Q: The target is a putative restriction endonuclease domain-containing protein from Oscillatoriales, and the binder is a nanobody.

Target sequence: MSLHFARLKTIEKRQQYEQRGIREYWIVDPQARVVMLMVLVNGSYQATEFTGNQQIISRTFPELKLTAEQVLEAA

Starting nanobody: QVQLVESGGGLVQAGGSLRLSCAASGSIGVTLAMGWYRQAPGKERELVAAIDFDGIEIYADSVKGRFTISRDNAKNTVYLQMNSLKPEDTAVYYCNFPVLRGQGDEPVVRYYWGKGTPVTVSS

The two are predicted to dock like this:
Amino acid sequence: MSLHFARLKTIEKRQQYEQRGIREYWIVDPQARVVMLMVLVNGSYQATEFTGNQQIISRTFPELKLTAEQVLEAA
Amino acid sequence: QVQLVESGGGLVQAGGSLRLSCAASGSIGVTLAMGWYRQAPGKERELVAAIDFDGIEIYADSVKGRFTISRDNAKNTVYLQMNSLKPEDTAVYYCNFPVLRGQGDEPVVRYYWGKGTPVTVSS
């Protein structure tokens, strides 16, 4: 039940952002301890998951030195 | 109603200096990094300088030693001190902040961009 609703909210936001042409946004999930980068490629989002001390790889700001844990702790 | 507002651009002679500022109006959330980008006519936007959450400074090779980035931690404001300006520095300069916003149970990071401040360096 709860995973279904979380996925539906995520799907709706993805579709809205696709229509607006948002090139990159991140989903921050404190319960799952995950940062997911959503990058618009050829009209659809490609998702990349980051956890723990993995550095976030951002096309918009490739010089970032942030880890997933740092983002989650800021949330 | 959150906006990033750049200021400090203008017309300056080669060899001169300018100081750019960028501040958020209103409550913006948690700023994860602050960057300056520029775009000259007919060219792609390029990174000029950035300062990340840990305070690490990053510069494009073309501006190292001439430009200095800094931030005011309390005001969500980033600055760019531009010295020894050259005509090739002519561009519209934009600030960019990746910001974590979370109300409710779906926090997201979005990028906020300023409208840009033109800088013209004449010989």
């Amino acid at each position: 039940m709860s995973l279904h609703f979380a996925r539906l909210k995520t799907i709706e936001k993805r579709q809205q952002y696709e229509q607006r042409g948002i090139r990159e946004y991140w989903i921050v999930d404190p319960q799952a301890r995950v940062v997911m980068l959503m990058v618009l490629v050829n009209g659809s989002y490609q998702a990349t998951e980051f956890t723990g001390n993995q550095q976030i790889i951002s096309r918009t700001f490739p010089e970032l030195k942030l880890t997933a844990e740092q983002v989650l702790e800021a949330a | 109603q959150v906006q990033l507002v750049e200021s400090g651009g203008g017309l300056v002679q080669a060899g001169g200096s300018l100081r750019l500022s960028c501040a958020a109006s209103g409550s913006i959330g948690v700023t994860l990094a602050m960057g300056w980008y520029r775009q000259a006519p007919g060219k792609e936007r390029e990174l000029v300088a950035a300062i990340d959450f840990d305070g690490i400074e990053i510069y494009a090779d073309s501006v190292k030693g001439r430009f200095t980035i800094s931030r005011d931690n309390a005001k969500n404001t980033v600055y760019l001190q531009m010295n020894s300006l050259k005509p090739e520095d002519t561009a519209v300069y934009y600030c960019n902040f990746p910001v974590l916003r979370g109300q409710g149970d779906e926090p997201v990071v979005r990028y906020y961009w300023g409208k840009g401040t033109p800088v013209t360096v004449s010989s």

Where do they meet?

A: The binder's CDR3 runs along a target strand, with Pro107 and Val109 making backbone hydrogen bonds to target Val28 and Trp26. Binder Ala33, Ala50, Pro98 and Tyr111 gather around Phe61 in a target loop, while Leu100 reaches target Ala74 and Ala75. Numbering is sequential along each chain, not by an antibody scheme. Every structure and outcome here is predicted, and none is measured.

Q: Each trial changes the binder's best design so far, called the parent. Will the target be bound less tightly after Ala33Leu/Pro107Tyr?

A: Yes, far less tightly, by prediction. In the parent, Ala33 rests on target Phe61, and Pro107 on target Val28 and Pro30. With both enlarged, no reliable binding arrangement emerges, and this trial alone cannot say which change is responsible.

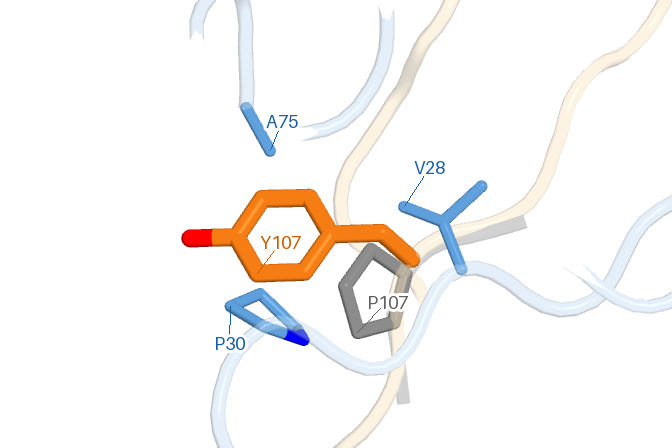
Pro107Tyr beside target Val28, Pro30 and Ala75, with the old side chain gray, the new one orange and target residues blue. Here and below, any dashes link polar atoms that lie close in one sampled model; a bond that most other predictions lack is treated as absent in the text.

Q: Is Ala33Ile worth synthesizing if my goal is tighter binding?

A: No, it is predicted to bind much worse, and its placement is uncertain. The small methyl group of this CDR1 alanine lies against target Phe61, where a branched side chain may lack room.

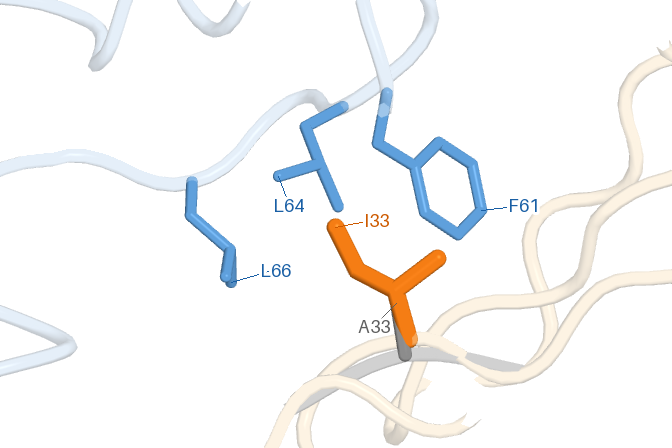
Ala33Ile, overlaid on the parent's pose, near target Phe61, Leu64 and Leu66.

Q: If Glu106Arg went into the binder, would the complex be more or less stable?

A: Much less stable, in the model. Glu106 in CDR3 lies against target Lys9, so arginine could bring two positive charges together. That is an inference, since the variant has no dependable pose.

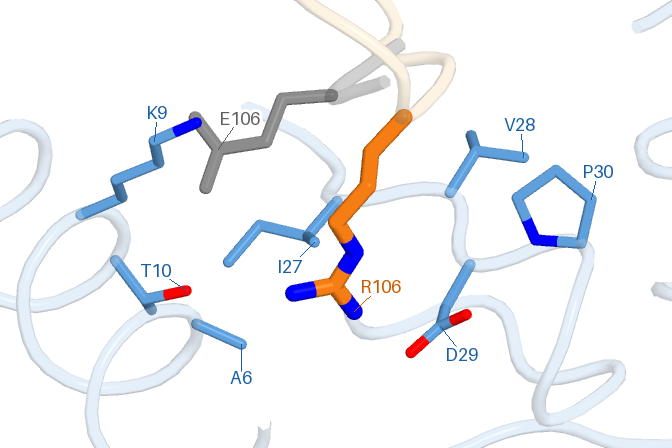
Glu106Arg, overlaid on the parent's pose, near target Lys9, Thr10 and Pro30.

Q: Were the binder to carry Pro107Tyr alone, how would it fare?

A: Far better than the parent, by prediction, so it becomes the new parent. Tyrosine keeps the backbone bond to target Val28 and the packing on Val28 and Pro30, and extends to Ala75, plausibly covering more nonpolar surface. Binder Gln103 gains a hydrogen bond to target Lys13, while binder Asp105 and Glu106 leave target Lys9 and Tyr37 loses its bond to target Thr60. The result points to Ala33Leu as the liability in the first trial.

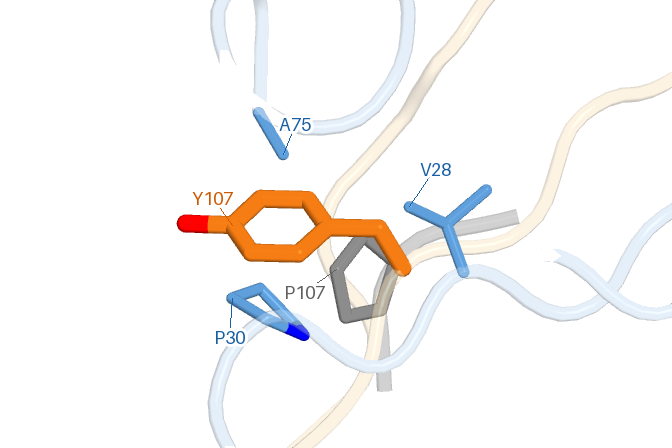
Pro107Tyr with target Val28, Pro30 and Ala75.

Q: Does Pro98Leu/Tyr111Arg loosen binding?

A: Yes, the predicted loss is large. Leu98 reaches beyond target Phe61 to Trp26 and Leu64, but Arg111 gives up the tyrosine's hydrogen bonds to target Glu24 and Ser58 and its packing on Glu24 and Trp26. Arginine still touches Phe61 and bonds to the Thr60 backbone. Binder Leu32 also comes off Trp26. Losing the ring may matter, though the two changes are not separated.

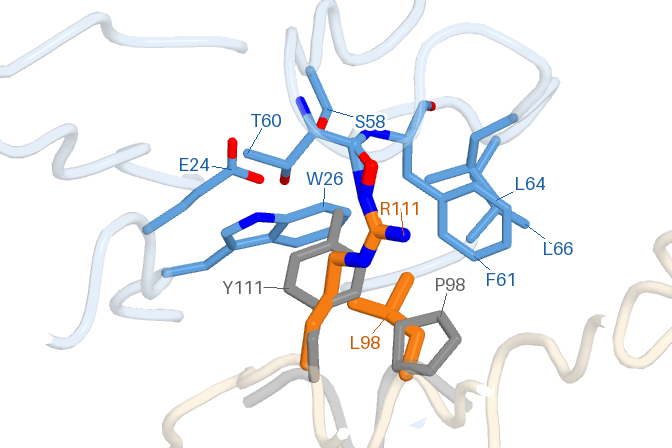
Pro98Leu/Tyr111Arg among target Glu24, Trp26, Thr60, Phe61 and Leu64.

Q: Is Gln103Glu worth making?

A: Probably not, as predicted binding is about unchanged, and the parent stays. This CDR3 residue trades its hydrogen bond to target Lys13 for a salt bridge and adds a hydrogen bond to target Tyr17. The cost of drawing a charge away from water may cancel the gain.

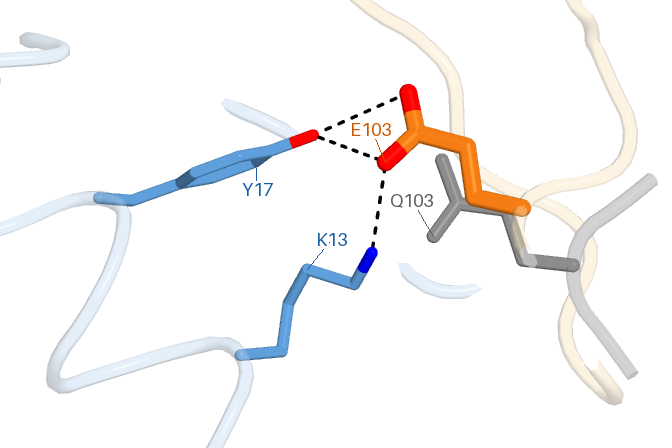
Gln103Glu with target Lys13 and Tyr17.

Q: Would Tyr111Gln make the complex more or less stable?

A: Far less stable, according to the prediction, with no convincing pose. Glutamine can form hydrogen bonds, but it lacks the broad ring that lies against target Glu24, Trp26, Thr60 and Phe61. That packing seems important.

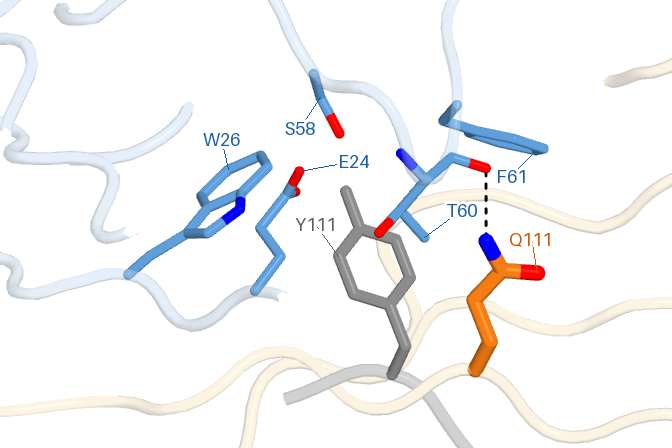
Tyr111Gln with target Glu24, Trp26, Ser58, Thr60 and Phe61.

Q: How would Gly35Asp/Tyr111Leu fare against the parent?

A: It is expected to fare much worse, and cannot be placed with confidence. Gly35 in CDR1 only grazes target Phe61, so aspartate could put a charge beside that nonpolar ring. Leucine meanwhile removes the aromatic face at 111. Either change could be responsible.

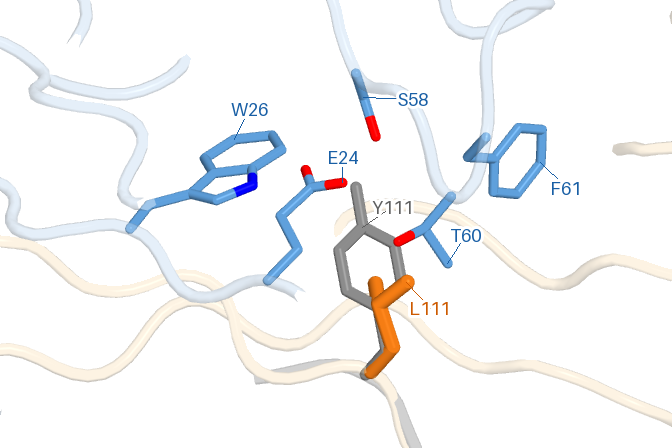
Tyr111Leu, overlaid on the parent's pose, near target Glu24, Trp26, Thr60 and Phe61.

Q: Will the target be held less tightly after Asn96Ser/Val109Phe?

A: Yes, far less tightly in the model. Asn96 lightly brushes target Thr60 and Phe61, while Val109 both packs on target Trp26 and pairs with its backbone. Phenylalanine might crowd that pairing, but with paired changes and no trustworthy pose, the cause stays open.

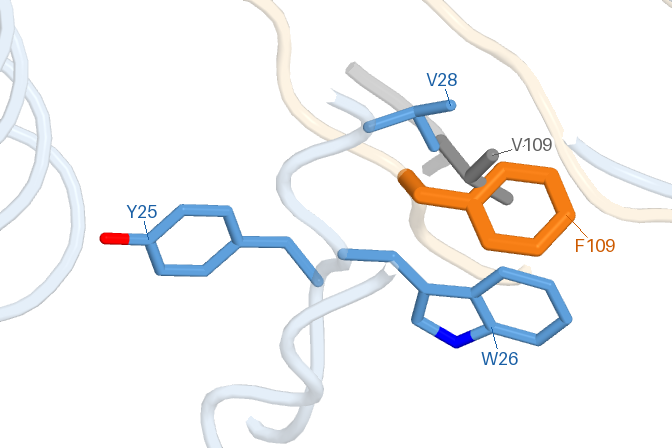
Val109Phe, overlaid on the parent's pose, near target Tyr25, Trp26 and Val28.

Q: Is Arg110Leu worth synthesizing?

A: Yes, it is predicted to bind better, and it joins Tyr107 in the parent. Arg110 packs on target Tyr17 but sits close to the like charge of target Arg20. Leucine keeps the packing and presumably relieves the repulsion. Next to it, binder Val108 gains contact with Tyr17, and Tyr111 a hydrogen bond to target Trp26.

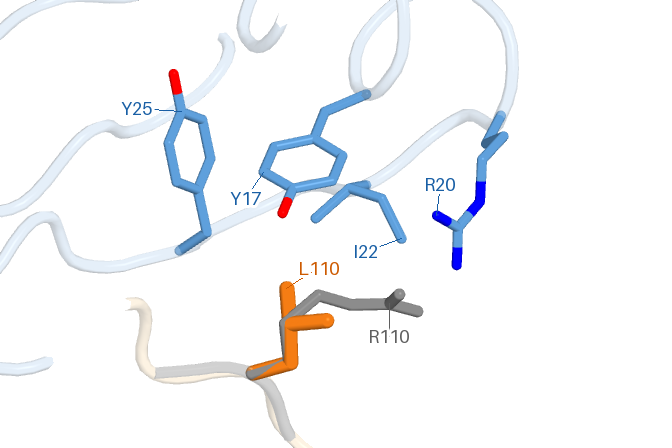
Arg110Leu with target Tyr17, Arg20, Ile22 and Tyr25.

Q: With Leu32Met, is the complex more or less stable?

A: Less stable, as computed. Leu32 in CDR1 lies on target Trp26 and Leu66, whereas methionine leaves both for Val71. Binder Phe53 picks up Leu66 and Tyr37 regains its bond to the target Thr60 backbone, but these apparently do not make up for the leucine's fit.

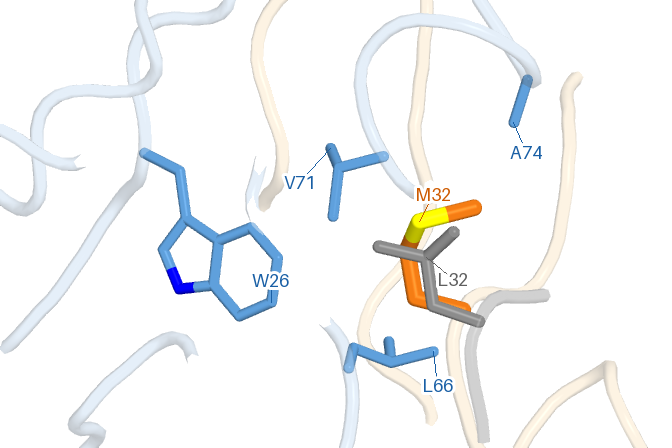
Leu32Met with target Trp26, Leu66, Val71 and Ala74.

Q: How would a binder carrying Val108Ile/Tyr111Phe compare?

A: Better than the parent, by prediction, and both changes carry forward. Ile108 keeps target Tyr17 and exchanges Lys13 for the nonpolar Ile27. Phe111 loses the hydrogen bonds to target Glu24, Trp26 and Ser58 but retains the ring's packing. Neither change can be credited alone, though the hydroxyl appears dispensable here.

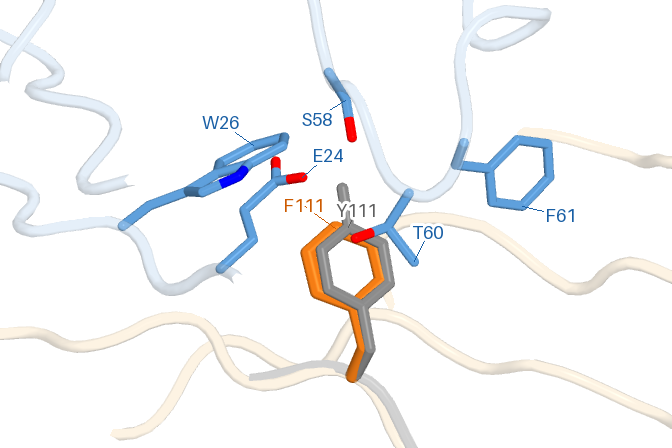
Tyr111Phe with target Glu24, Trp26, Ser58, Thr60 and Phe61.

Q: Does Pro98Ala weaken binding?

A: Yes, predicted binding is weaker. The proline ring in CDR3 presses against target Phe61, which alanine hardly reaches. Proline may also help hold the loop's shape.

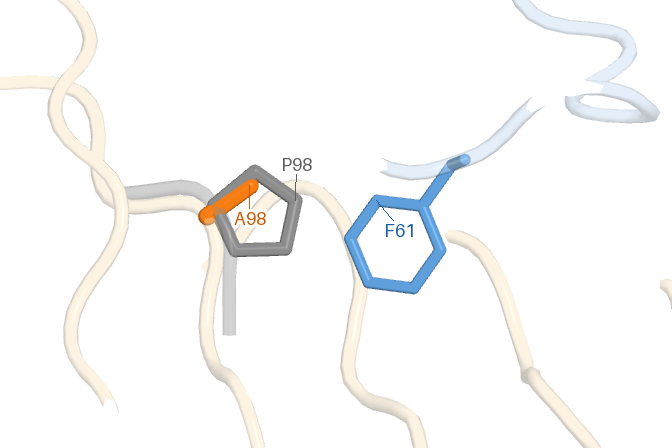
Pro98Ala beside target Phe61.

Q: Is Ala33Ile/Asp105Gly worth making?

A: No, it is expected to bind far worse. Ile33 touches target Leu64 as well as Phe61, and binder Tyr37 also meets Phe61. Asp105 has no lasting target contact in this parent, and glycine merely skims target Arg7. The added contacts do not explain the loss, though the earlier Ala33Ile result casts suspicion on isoleucine.

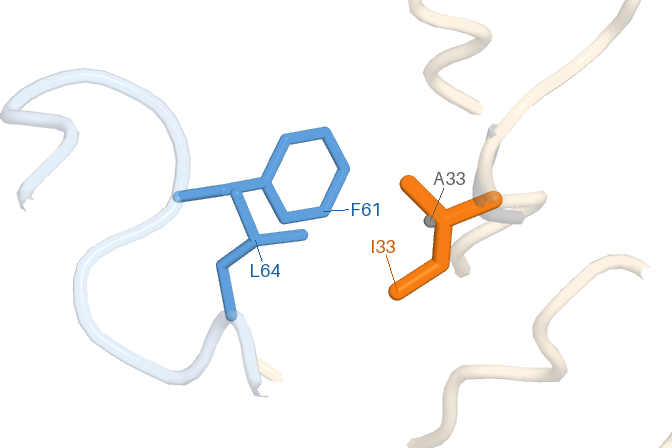
Ala33Ile with target Phe61 and Leu64.

Q: Would Ala33Ile alone make this parent's complex more or less stable?

A: Much less stable, by prediction, so isoleucine is enough to cause a large loss. The same extra contacts with target Leu64 and Phe61 appear, while binder Asp54 loses its hydrogen bond to target Gln70. The added bulk may shift the binder out of its preferred fit, so touching more residues need not help.

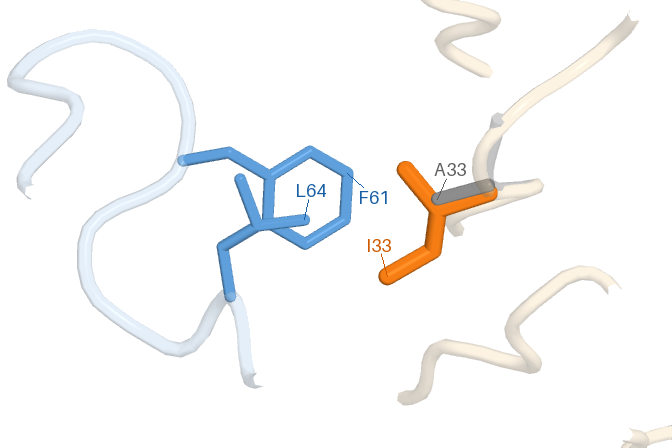
Ala33Ile on its own, with target Phe61 and Leu64.

Q: How would Ile58Val fare?

A: About on par with the parent in the model, so it is not adopted. Ile58 in CDR2 leans on target Glu63, and the shorter valine scarcely touches it. This contact with a charged residue seems to contribute little.

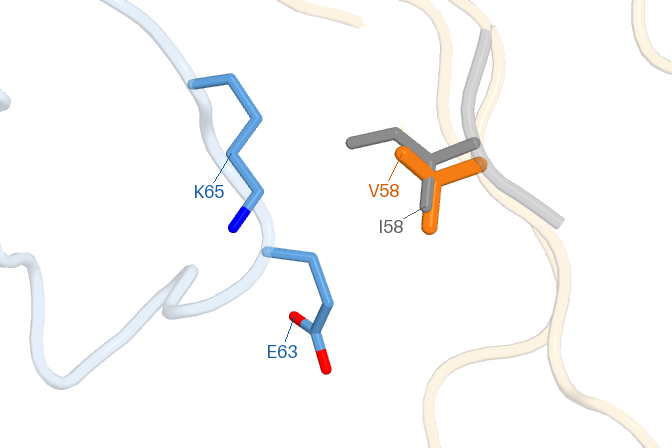
Ile58Val near target Glu63 and Lys65.

Q: Will binding be looser after Gly35Arg/Phe111Leu?

A: Yes, much looser by prediction, with no credible pose. Arginine adds bulk and charge beside target Phe61, and leucine removes the ring lying on target Trp26 and Phe61. As with Gly35Asp/Tyr111Leu, the two effects cannot be told apart.

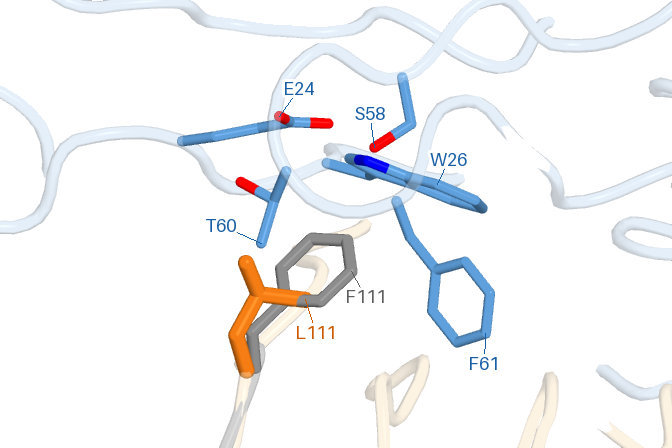
Phe111Leu, overlaid on the parent's pose, near target Glu24, Trp26, Thr60 and Phe61.

Q: Is Tyr107Arg worth synthesizing?

A: No, it is predicted to bind worse. Arginine keeps the backbone bond to target Val28 and the contacts with Pro30 and Ala75, but no longer packs on Val28. Binder Ile108 also leaves target Ile27. A new hydrogen bond to the Ala75 backbone and a salt bridge from binder Glu106 to target Lys9 apparently cannot repay the lost nonpolar packing.

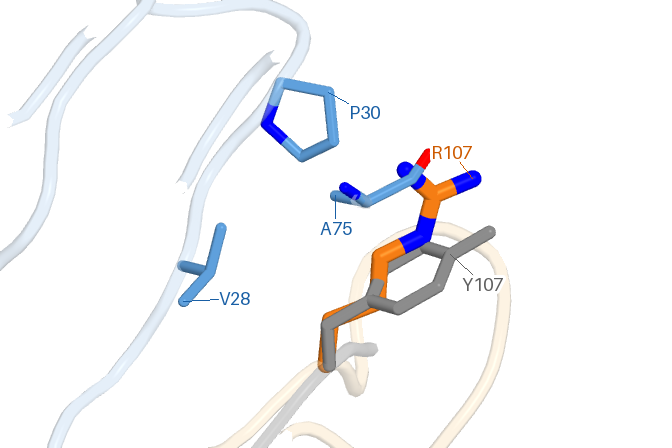
Tyr107Arg with target Val28, Pro30 and Ala75.

Q: Would Leu100Val leave the complex more or less stable?

A: Less stable, as modelled. Leu100 in CDR3 spans target Val28, Ala74 and Ala75, while valine reaches only Ala75. Binder Leu32 gains target Leu66, but Ile108 loses target Ile27. Valine seems too short for this patch.

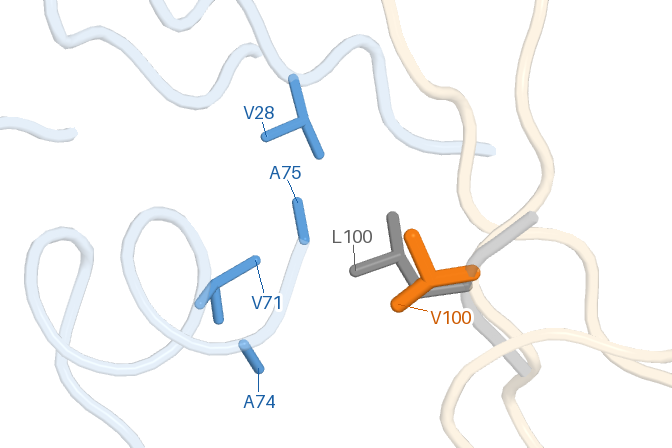
Leu100Val with target Val28, Val71, Ala74 and Ala75.

Q: Which design is best overall?

A: The one carrying Pro107Tyr/Val108Ile/Arg110Leu/Tyr111Phe, all in CDR3. It is predicted to bind far better than the starting nanobody, with a confidently modelled interface.

Final sequence: QVQLVESGGGLVQAGGSLRLSCAASGSIGVTLAMGWYRQAPGKERELVAAIDFDGIEIYADSVKGRFTISRDNAKNTVYLQMNSLKPEDTAVYYCNFPVLRGQGDEYIVLFYWGKGTPVTVSS

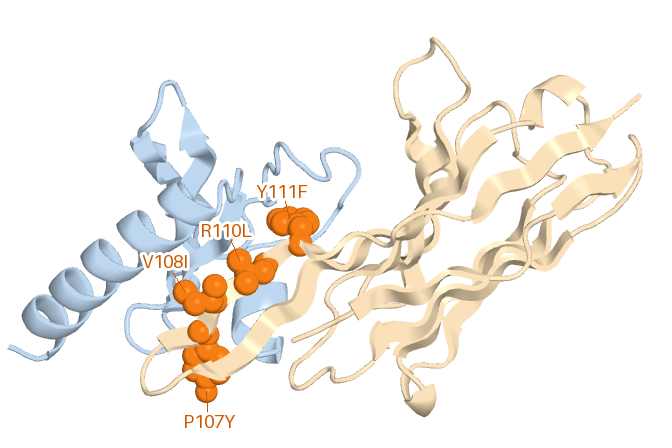
The whole final complex, with the target pale blue, the binder pale orange and side chains that differ from the start as orange spheres.

Q: What does this target want from a binder?

A: The predictions favor a CDR3 that pairs with the backbone of target Trp26 and Val28 through binder positions 109 and 107, surrounded by well-fitted nonpolar side chains. Tyrosine at 107 and leucine at 100 cover the patch around target Val28 and Ala75. Leucine at 110 and isoleucine at 108 sit on target Tyr17, and leucine at 32 on Trp26. Around target Phe61, the favored residues are alanine at 33, proline at 98 and an aromatic ring at 111, with no need for its hydroxyl.

They disfavor added bulk at 33, shorter side chains at 98 or 100, methionine at 32, loss of the ring at 111, and arginine at 106, 107 or 110. Charges at 35 and phenylalanine at 109 are suspect, but appear only alongside other changes. Positions 58 and 103 tolerate the conservative changes tried, and new salt bridges bring no predicted net gain in these trials.